A binder for this MerR family transcriptional regulator from Burkholderiales faced two kinds of chemistry at one site. An extended strand near the target's N-terminus presented backbone amides and carbonyls in need of hydrogen-bond partners, while neighbouring helices mixed nonpolar side chains with charged ones. None of the binders described here was made or tested; all structures and binding effects were computed.

Target sequence: MKSVTITQTTIVCPADPLTADDLARACEAELEWVRRLVEVGIVAAHGEHPAAWRFESTDLRRAMDARRLERDFGAGLDAAALILDLSQEIRRLKGQLRALGLNG

Starting minibinder, 85 residues: GSVLEEYAEALNGVTYNFPAPVTAESDDEVKRLAYDVLKEYMGEVISEADVDMAAYEDDDGNIRVYALVDYDGDTQPFPIIFQVV

Each design in this ranked series was built on, and compared with, the best one up to that point, called the reference. Substitutions were carried forward only where stated, and all were in the binder.

## Design 1: Val22 and Ser26

For Val22 to Phe with Ser26 to Asp, the prediction was unchanged binding. Position 22 kept its backbone hydrogen bond to target Ile6, a bond available to either residue. In the nearby loop, Asp26 only grazed target Met1, as the serine had.

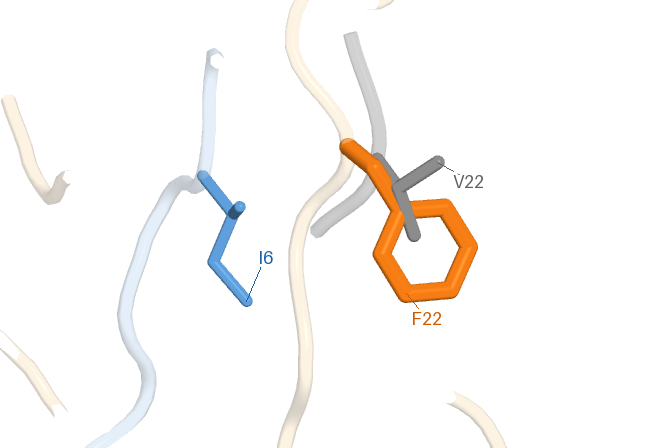
Val22 to Phe beside target Ile6, with the old side chain gray, the new one orange and the target blue. In every panel, a dashed line is a polar contact in that particular model; the text follows the consensus of the predictions, so the two can differ.

## Design 2: Val14 and Asp70

Checked computationally, Val14 to Met with Asp70 to Glu looked neutral. Met14 retained the backbone pairing with target Ile11. Glutamate, one methylene longer than aspartate, still supplied a carboxylate for the salt bridge with target Arg61.

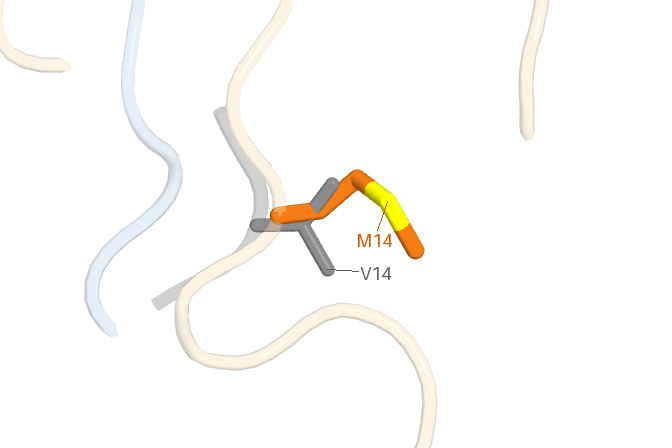
Val14 to Met, with no target residue near enough to be drawn.

## Design 3: Ser47 and Ile81

Ser47 to Asp with Ile81 to Arg made no appreciable difference to predicted complex formation. Position 47 had no lasting target contact in either form. Arg81 kept the backbone bond to target Thr10 and still lay against target Val12, presumably using its aliphatic stem in place of the isoleucine.

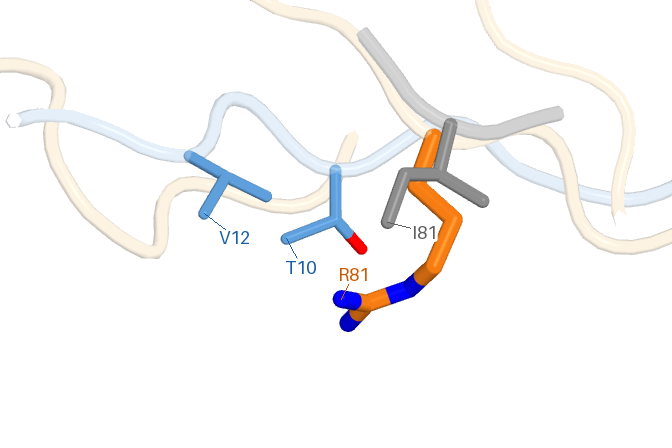
Ile81 to Arg, with target Thr10 and Val12.

## Design 4: Tyr66 and Ile81

With Tyr66 to Asn and Ile81 to Asn, the modelled association deteriorated sharply. The tyrosine had covered target Ala15, Leu18 and Leu60, whereas Asn66 reached only Leu60. Asn81 kept the backbone bond to target Thr10 but lost Val12. Short polar amides probably covered these nonpolar surfaces poorly, although the cost could not be divided between the two substitutions.

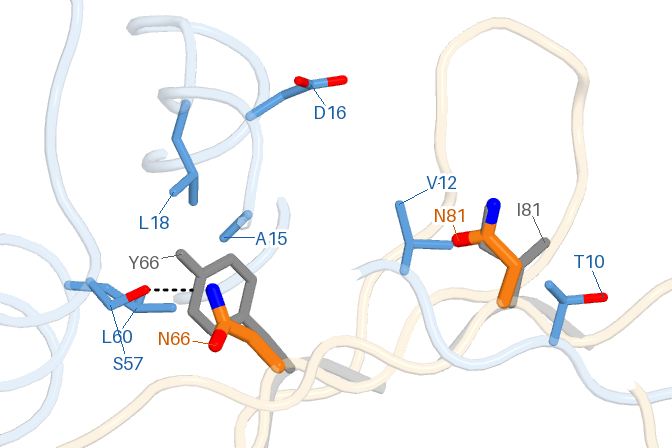
Ile81 to Asn and Tyr66 to Asn, with target residues including Val12, Ala15, Leu18 and Leu60.

## Design 5: Glu57 and Phe82

After Glu57 to Asp and Phe82 to Trp, the binder was predicted to hold the target more loosely than the reference did. Position 57 lost its backbone hydrogen bond to target Arg25. Trp82 still met target Ile6 and Thr9, but binder Phe18 and Ile80 lost contact with Thr9, perhaps displaced by the larger ring. Either substitution could have been responsible.

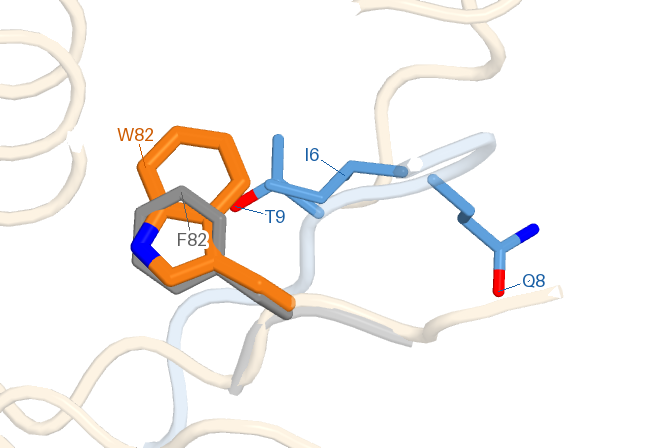
Phe82 to Trp, with target Ile6, Gln8 and Thr9.

## Design 6: Thr15

For Thr15 to Gly, predicted binding stayed level. Removing the side chain ended its contact with target Gln8 and left only a glancing approach to Thr9 and Thr10. Binder Asn17 also lost its hydrogen bond to Gln8, while a new backbone bond between binder Gln83 and target Thr7 may have compensated.

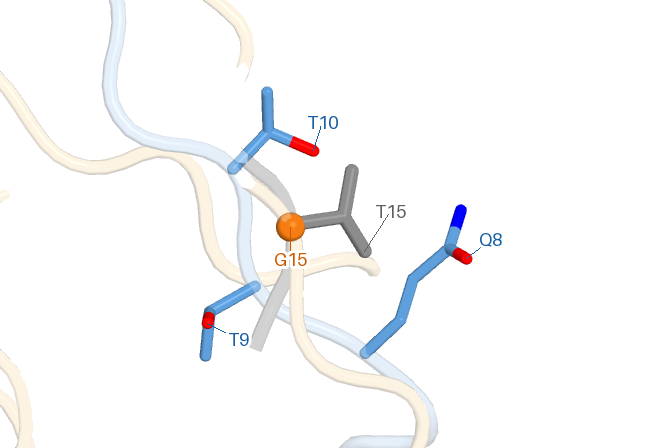
Thr15 to Gly, with target Gln8, Thr9 and Thr10.

## Design 7: Gly13

In the calculation, Gly13 to Leu looked neither better nor worse. The backbone bond to target Ile11 persisted, and the added side chain found no packing partner on the target. Hydrogen bonds appeared from binder Thr15 to target Thr10 and from binder Gln83 to target Thr7, without evident benefit.

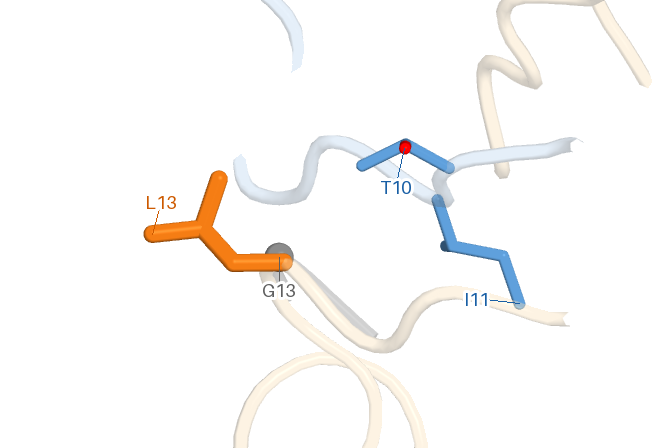
Gly13 to Leu, with target Thr10 and Ile11.

## Design 8: Leu68

The predicted consequence of Leu68 to Lys for complex formation was a large loss. From the binder's fourth strand, leucine had rested against target Ser57, Leu60 and Arg61. The variant could not be placed reliably on the target, so its contacts were unknown. A plausible cause was the cost of burying a positive charge beside a leucine and an arginine.

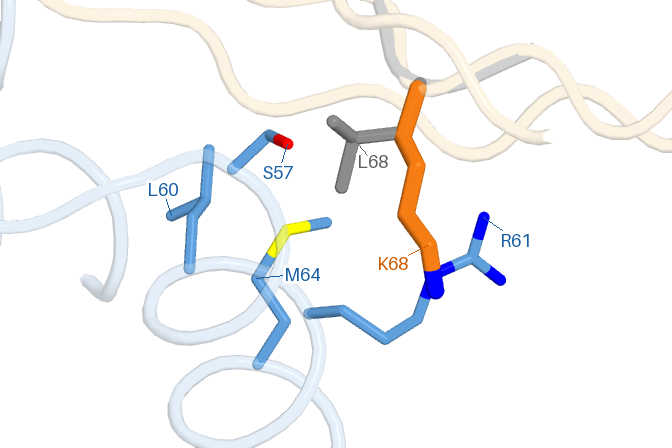
Leu68 to Lys laid onto the reference pose, with target Ser57, Leu60, Arg61 and Met64.

## Design 9: Leu11

With Leu11 to Met, the computed association seemed to hold. Both side chains reached from the binder's first helix to target Ile11, suggesting that a flexible nonpolar residue of similar size served this contact equally well.

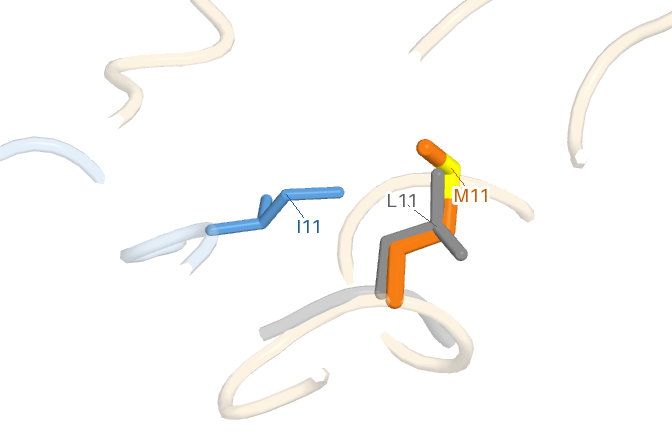
Binder Leu11 to Met, beside target Ile11.

## Design 10: Asn12

After Asn12 to Met, the binder was expected to grip the target less tightly than the reference did. This loop asparagine had both touched target Cys13 and hydrogen-bonded to its backbone. Methionine contacted target Cys13 and Pro14 but had no side-chain amide, and the extra packing apparently failed to repay the lost bond.

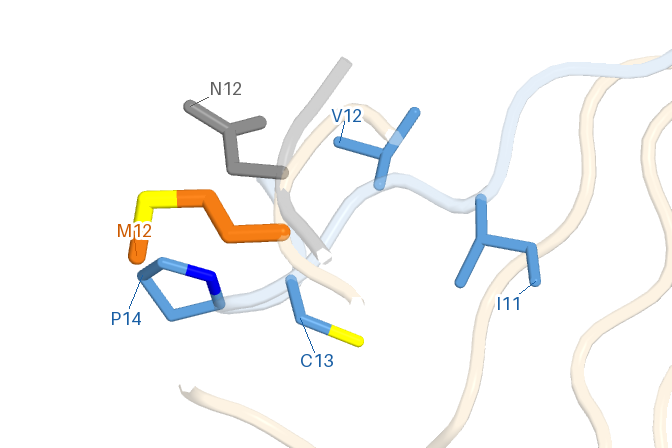
Asn12 to Met, with target Ile11, Val12, Cys13 and Pro14.

## Design 11: Asn12

For Asn12 to Val, predicted binding went down. Valine only brushed target Ile11 and Pro14, the hydrogen bond to target Cys13 disappeared, and binder Ala8 also lost touch with Cys13. Two differently shaped nonpolar replacements thus pointed to the asparagine's hydrogen bond as the feature that mattered.

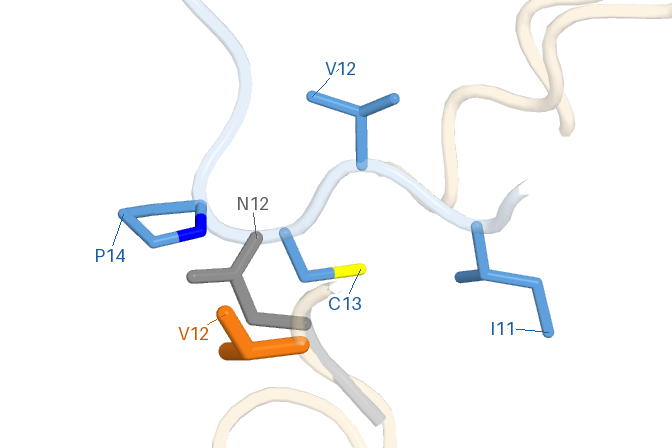
Asn12 to Val, with target Ile11, Val12, Cys13 and Pro14.

## Design 12: Asp27

Checked computationally, Asp27 to Leu looked like an improvement. The aspartate, in the binder's second helix, had sat near the like charge of target Glu28. Leucine instead settled against target Met1, while contacts from binder Val30 to Met1 and binder Glu25 to target Ser3 lapsed. Relief of repulsion, new nonpolar packing or both could explain the gain. This design became the reference.

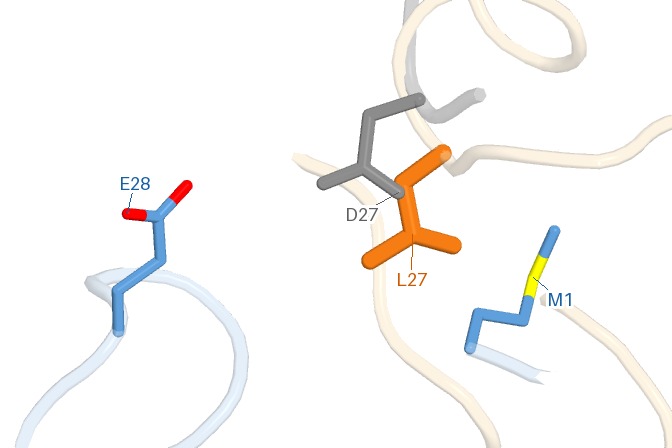
Asp27 to Leu, with target Met1 and Glu28.

## Design 13: Asn17 and Ile80

Asn17 to Arg with Ile80 to Leu brought a predicted gain in complex formation. Arg17 gave up the hydrogen bond to target Gln8 and scarcely met the target, while position 80 moved its contact from target Thr9 to Ile11. Target Thr9 lost binder Phe18 but gained packing from Val37 and a hydrogen bond from the Ile81 backbone, and binder Val30 reached target Ile6. The target strand may have been better seated, though neither substitution could be credited alone. Both were carried into the new reference.

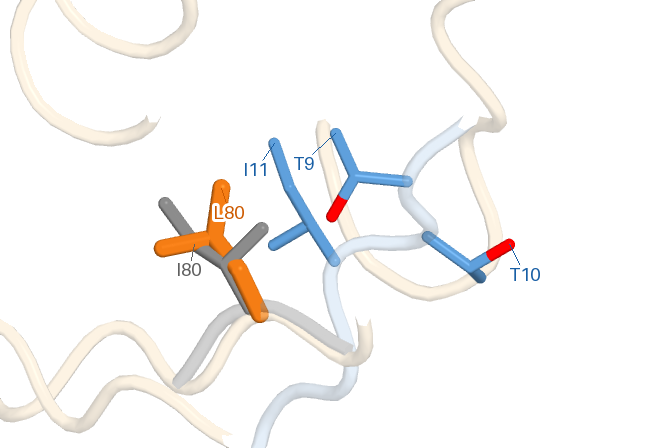
Ile80 to Leu, with target Thr9, Thr10 and Ile11.

## Design 14: Gln83

With Gln83 to Lys, the modelled association appeared steady. Lysine preserved both the backbone pairing and the packing with target Gln8. Only the side-chain hydrogen bond was lost, and such bonds often contribute little where water can replace them.

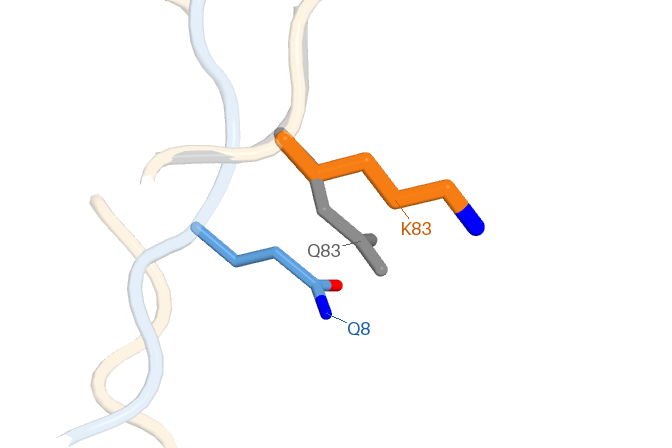
Gln83 to Lys, beside target Gln8.

## Design 15: Ser26

After Ser26 to Met, the binder was predicted to hold the target far more loosely than the reference did. Serine had only skimmed target Met1; methionine engaged target Val4, and the binding geometry shifted. Binder Leu11 and Asn12 left target Ile11 and Cys13 for Thr9, and binder Ala8 lost Cys13. Since aspartate had been tolerated here in design 1, the long nonpolar side chain may have drawn the target strand out of register.

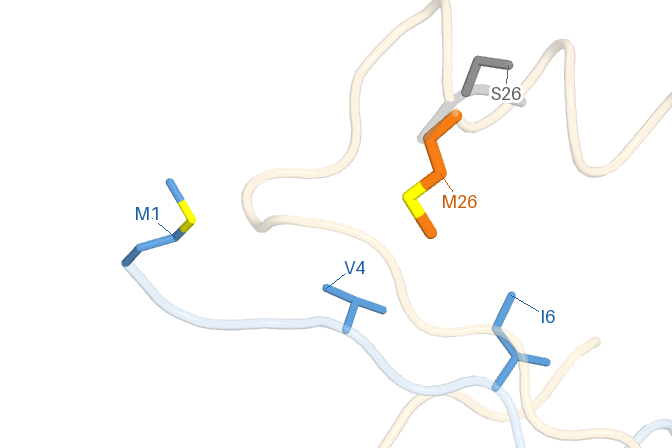
Ser26 to Met, with target Met1, Val4 and Ile6.

## Design 16: Pro21

For Pro21 to Leu, the prediction was essentially flat. Leucine kept this loop's contact with target Thr7 and added Thr5, and binder Gln83 gained a backbone bond to Thr7. The contacts did not explain why these additions brought no benefit.

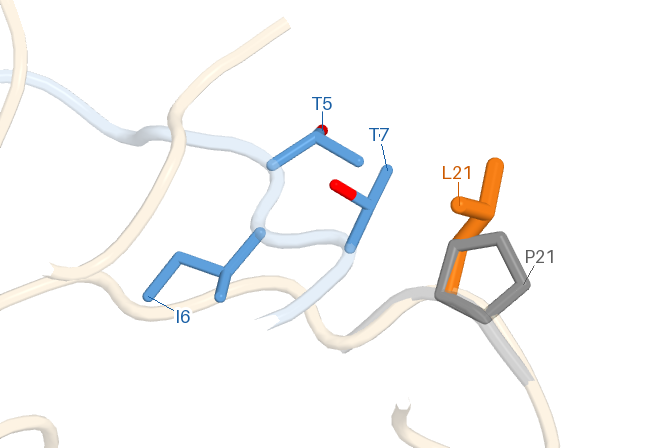
Pro21 to Leu, with target Thr5, Ile6 and Thr7.

## Design 17: Ala24

In the calculation, Ala24 to Val looked like an even exchange. Valine maintained the second strand's backbone bond to target Val4 and reached target Ile6, while binder Thr23 gained a hydrogen bond to target Thr5. There was apparently room for the branched side chain but little need for it.

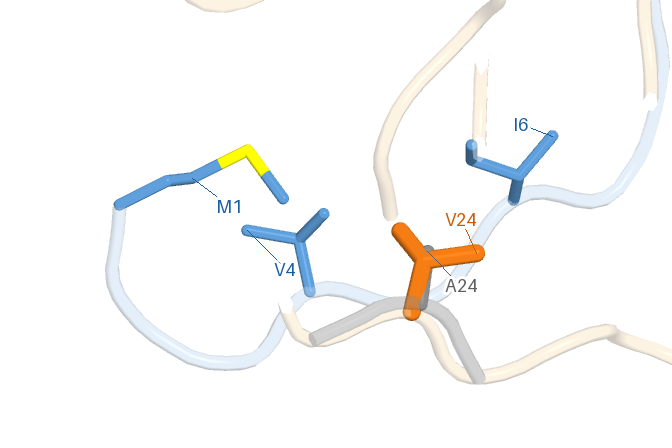
Ala24 to Val, with target Met1, Val4 and Ile6.

## Design 18: Leu68

The predicted consequence of Leu68 to Phe for complex formation was a gain. In the reference, leucine touched target Leu60 and Arg61; phenylalanine kept both and extended to Ser57 and Met64. Nearby, binder Tyr66 replaced Pro77 against target Ala15. A broad uncharged ring probably covered this helical face more fully, a reading consistent with the large loss for lysine. This design became the reference.

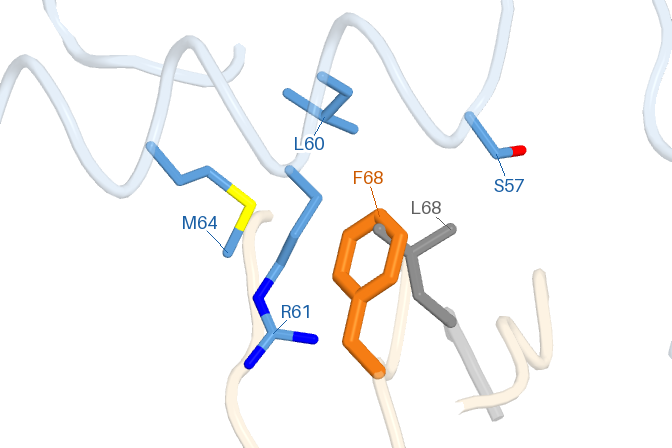
Leu68 to Phe, with target Ser57, Leu60, Arg61 and Met64.

## Design 19: Phe82

With Phe82 to His, the computed association seemed to hold. The imidazole kept the contacts with target Ile6 and Thr9 and hydrogen-bonded to Thr9, while the bond from binder Ile81 to that threonine disappeared. These changes, with small rearrangements elsewhere, may have cancelled out, and Phe82 was retained.

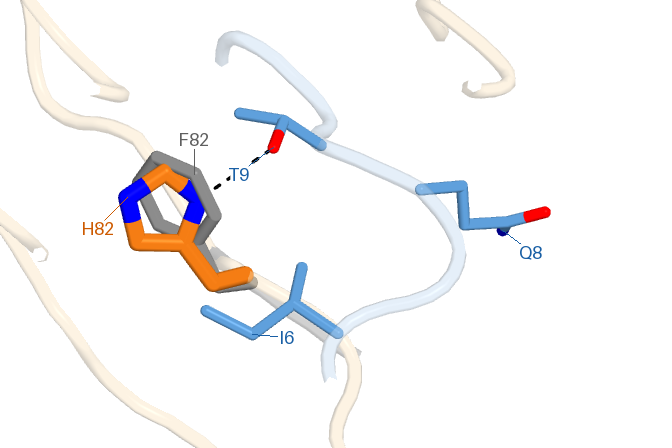
Phe82 to His, with target Ile6, Gln8 and Thr9.

## The preferred design

Design 18 was the best overall, with predicted binding far better than that of the starting binder. It carried Asn17 to Arg, Asp27 to Leu, Leu68 to Phe and Ile80 to Leu.

Final sequence: GSVLEEYAEALNGVTYRFPAPVTAESLDEVKRLAYDVLKEYMGEVISEADVDMAAYEDDDGNIRVYAFVDYDGDTQPFPLIFQVV

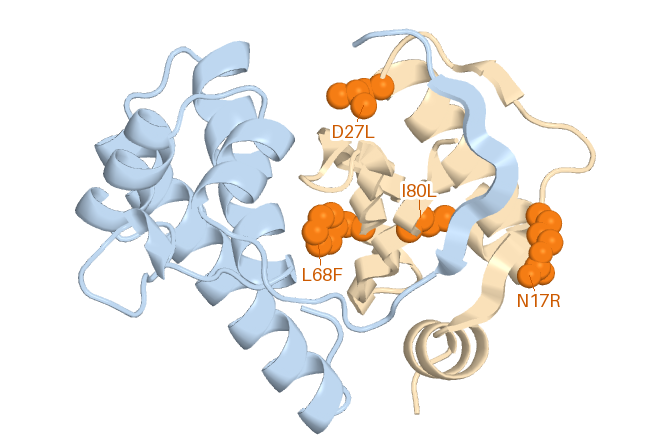
The whole final complex, with the target pale blue, the binder pale orange and the side chains that differ from the start as orange spheres.

## What the site asked of a binder

The predictions favored a binder that paired with the backbone of the target strand, through positions 13, 14, 16, 18, 22 and 24 and through 79, 81, 83 and 85. Several of these accepted quite different side chains while the pairing survived. Around that strand, the preferred design set Leu11, Tyr41 and Leu80 against target Ile11, and Phe18 and Phe82 against target Ile6. At position 12, asparagine, bonded to the backbone of target Cys13, was preferred to both nonpolar alternatives.

On the helical face around target Leu60, the predictions favored broad aromatic cover from binder Tyr66 and Phe68, bordered by salt bridges from binder Asp52, Asp59 and Asp70 to target arginines. Position 81 appeared to suit a side chain with enough aliphatic surface to reach target Val12, and position 27 did better with leucine against target Met1 than with an acid near target Glu28.

The changes to avoid, by the same predictions, were lysine at 68, methionine at 26, paired asparagines at 66 and 81 and, less severely, methionine or valine at 12 and Asp57 combined with Trp82. Added nonpolar bulk was favored only at particular positions, and only with the strand pairing kept in register.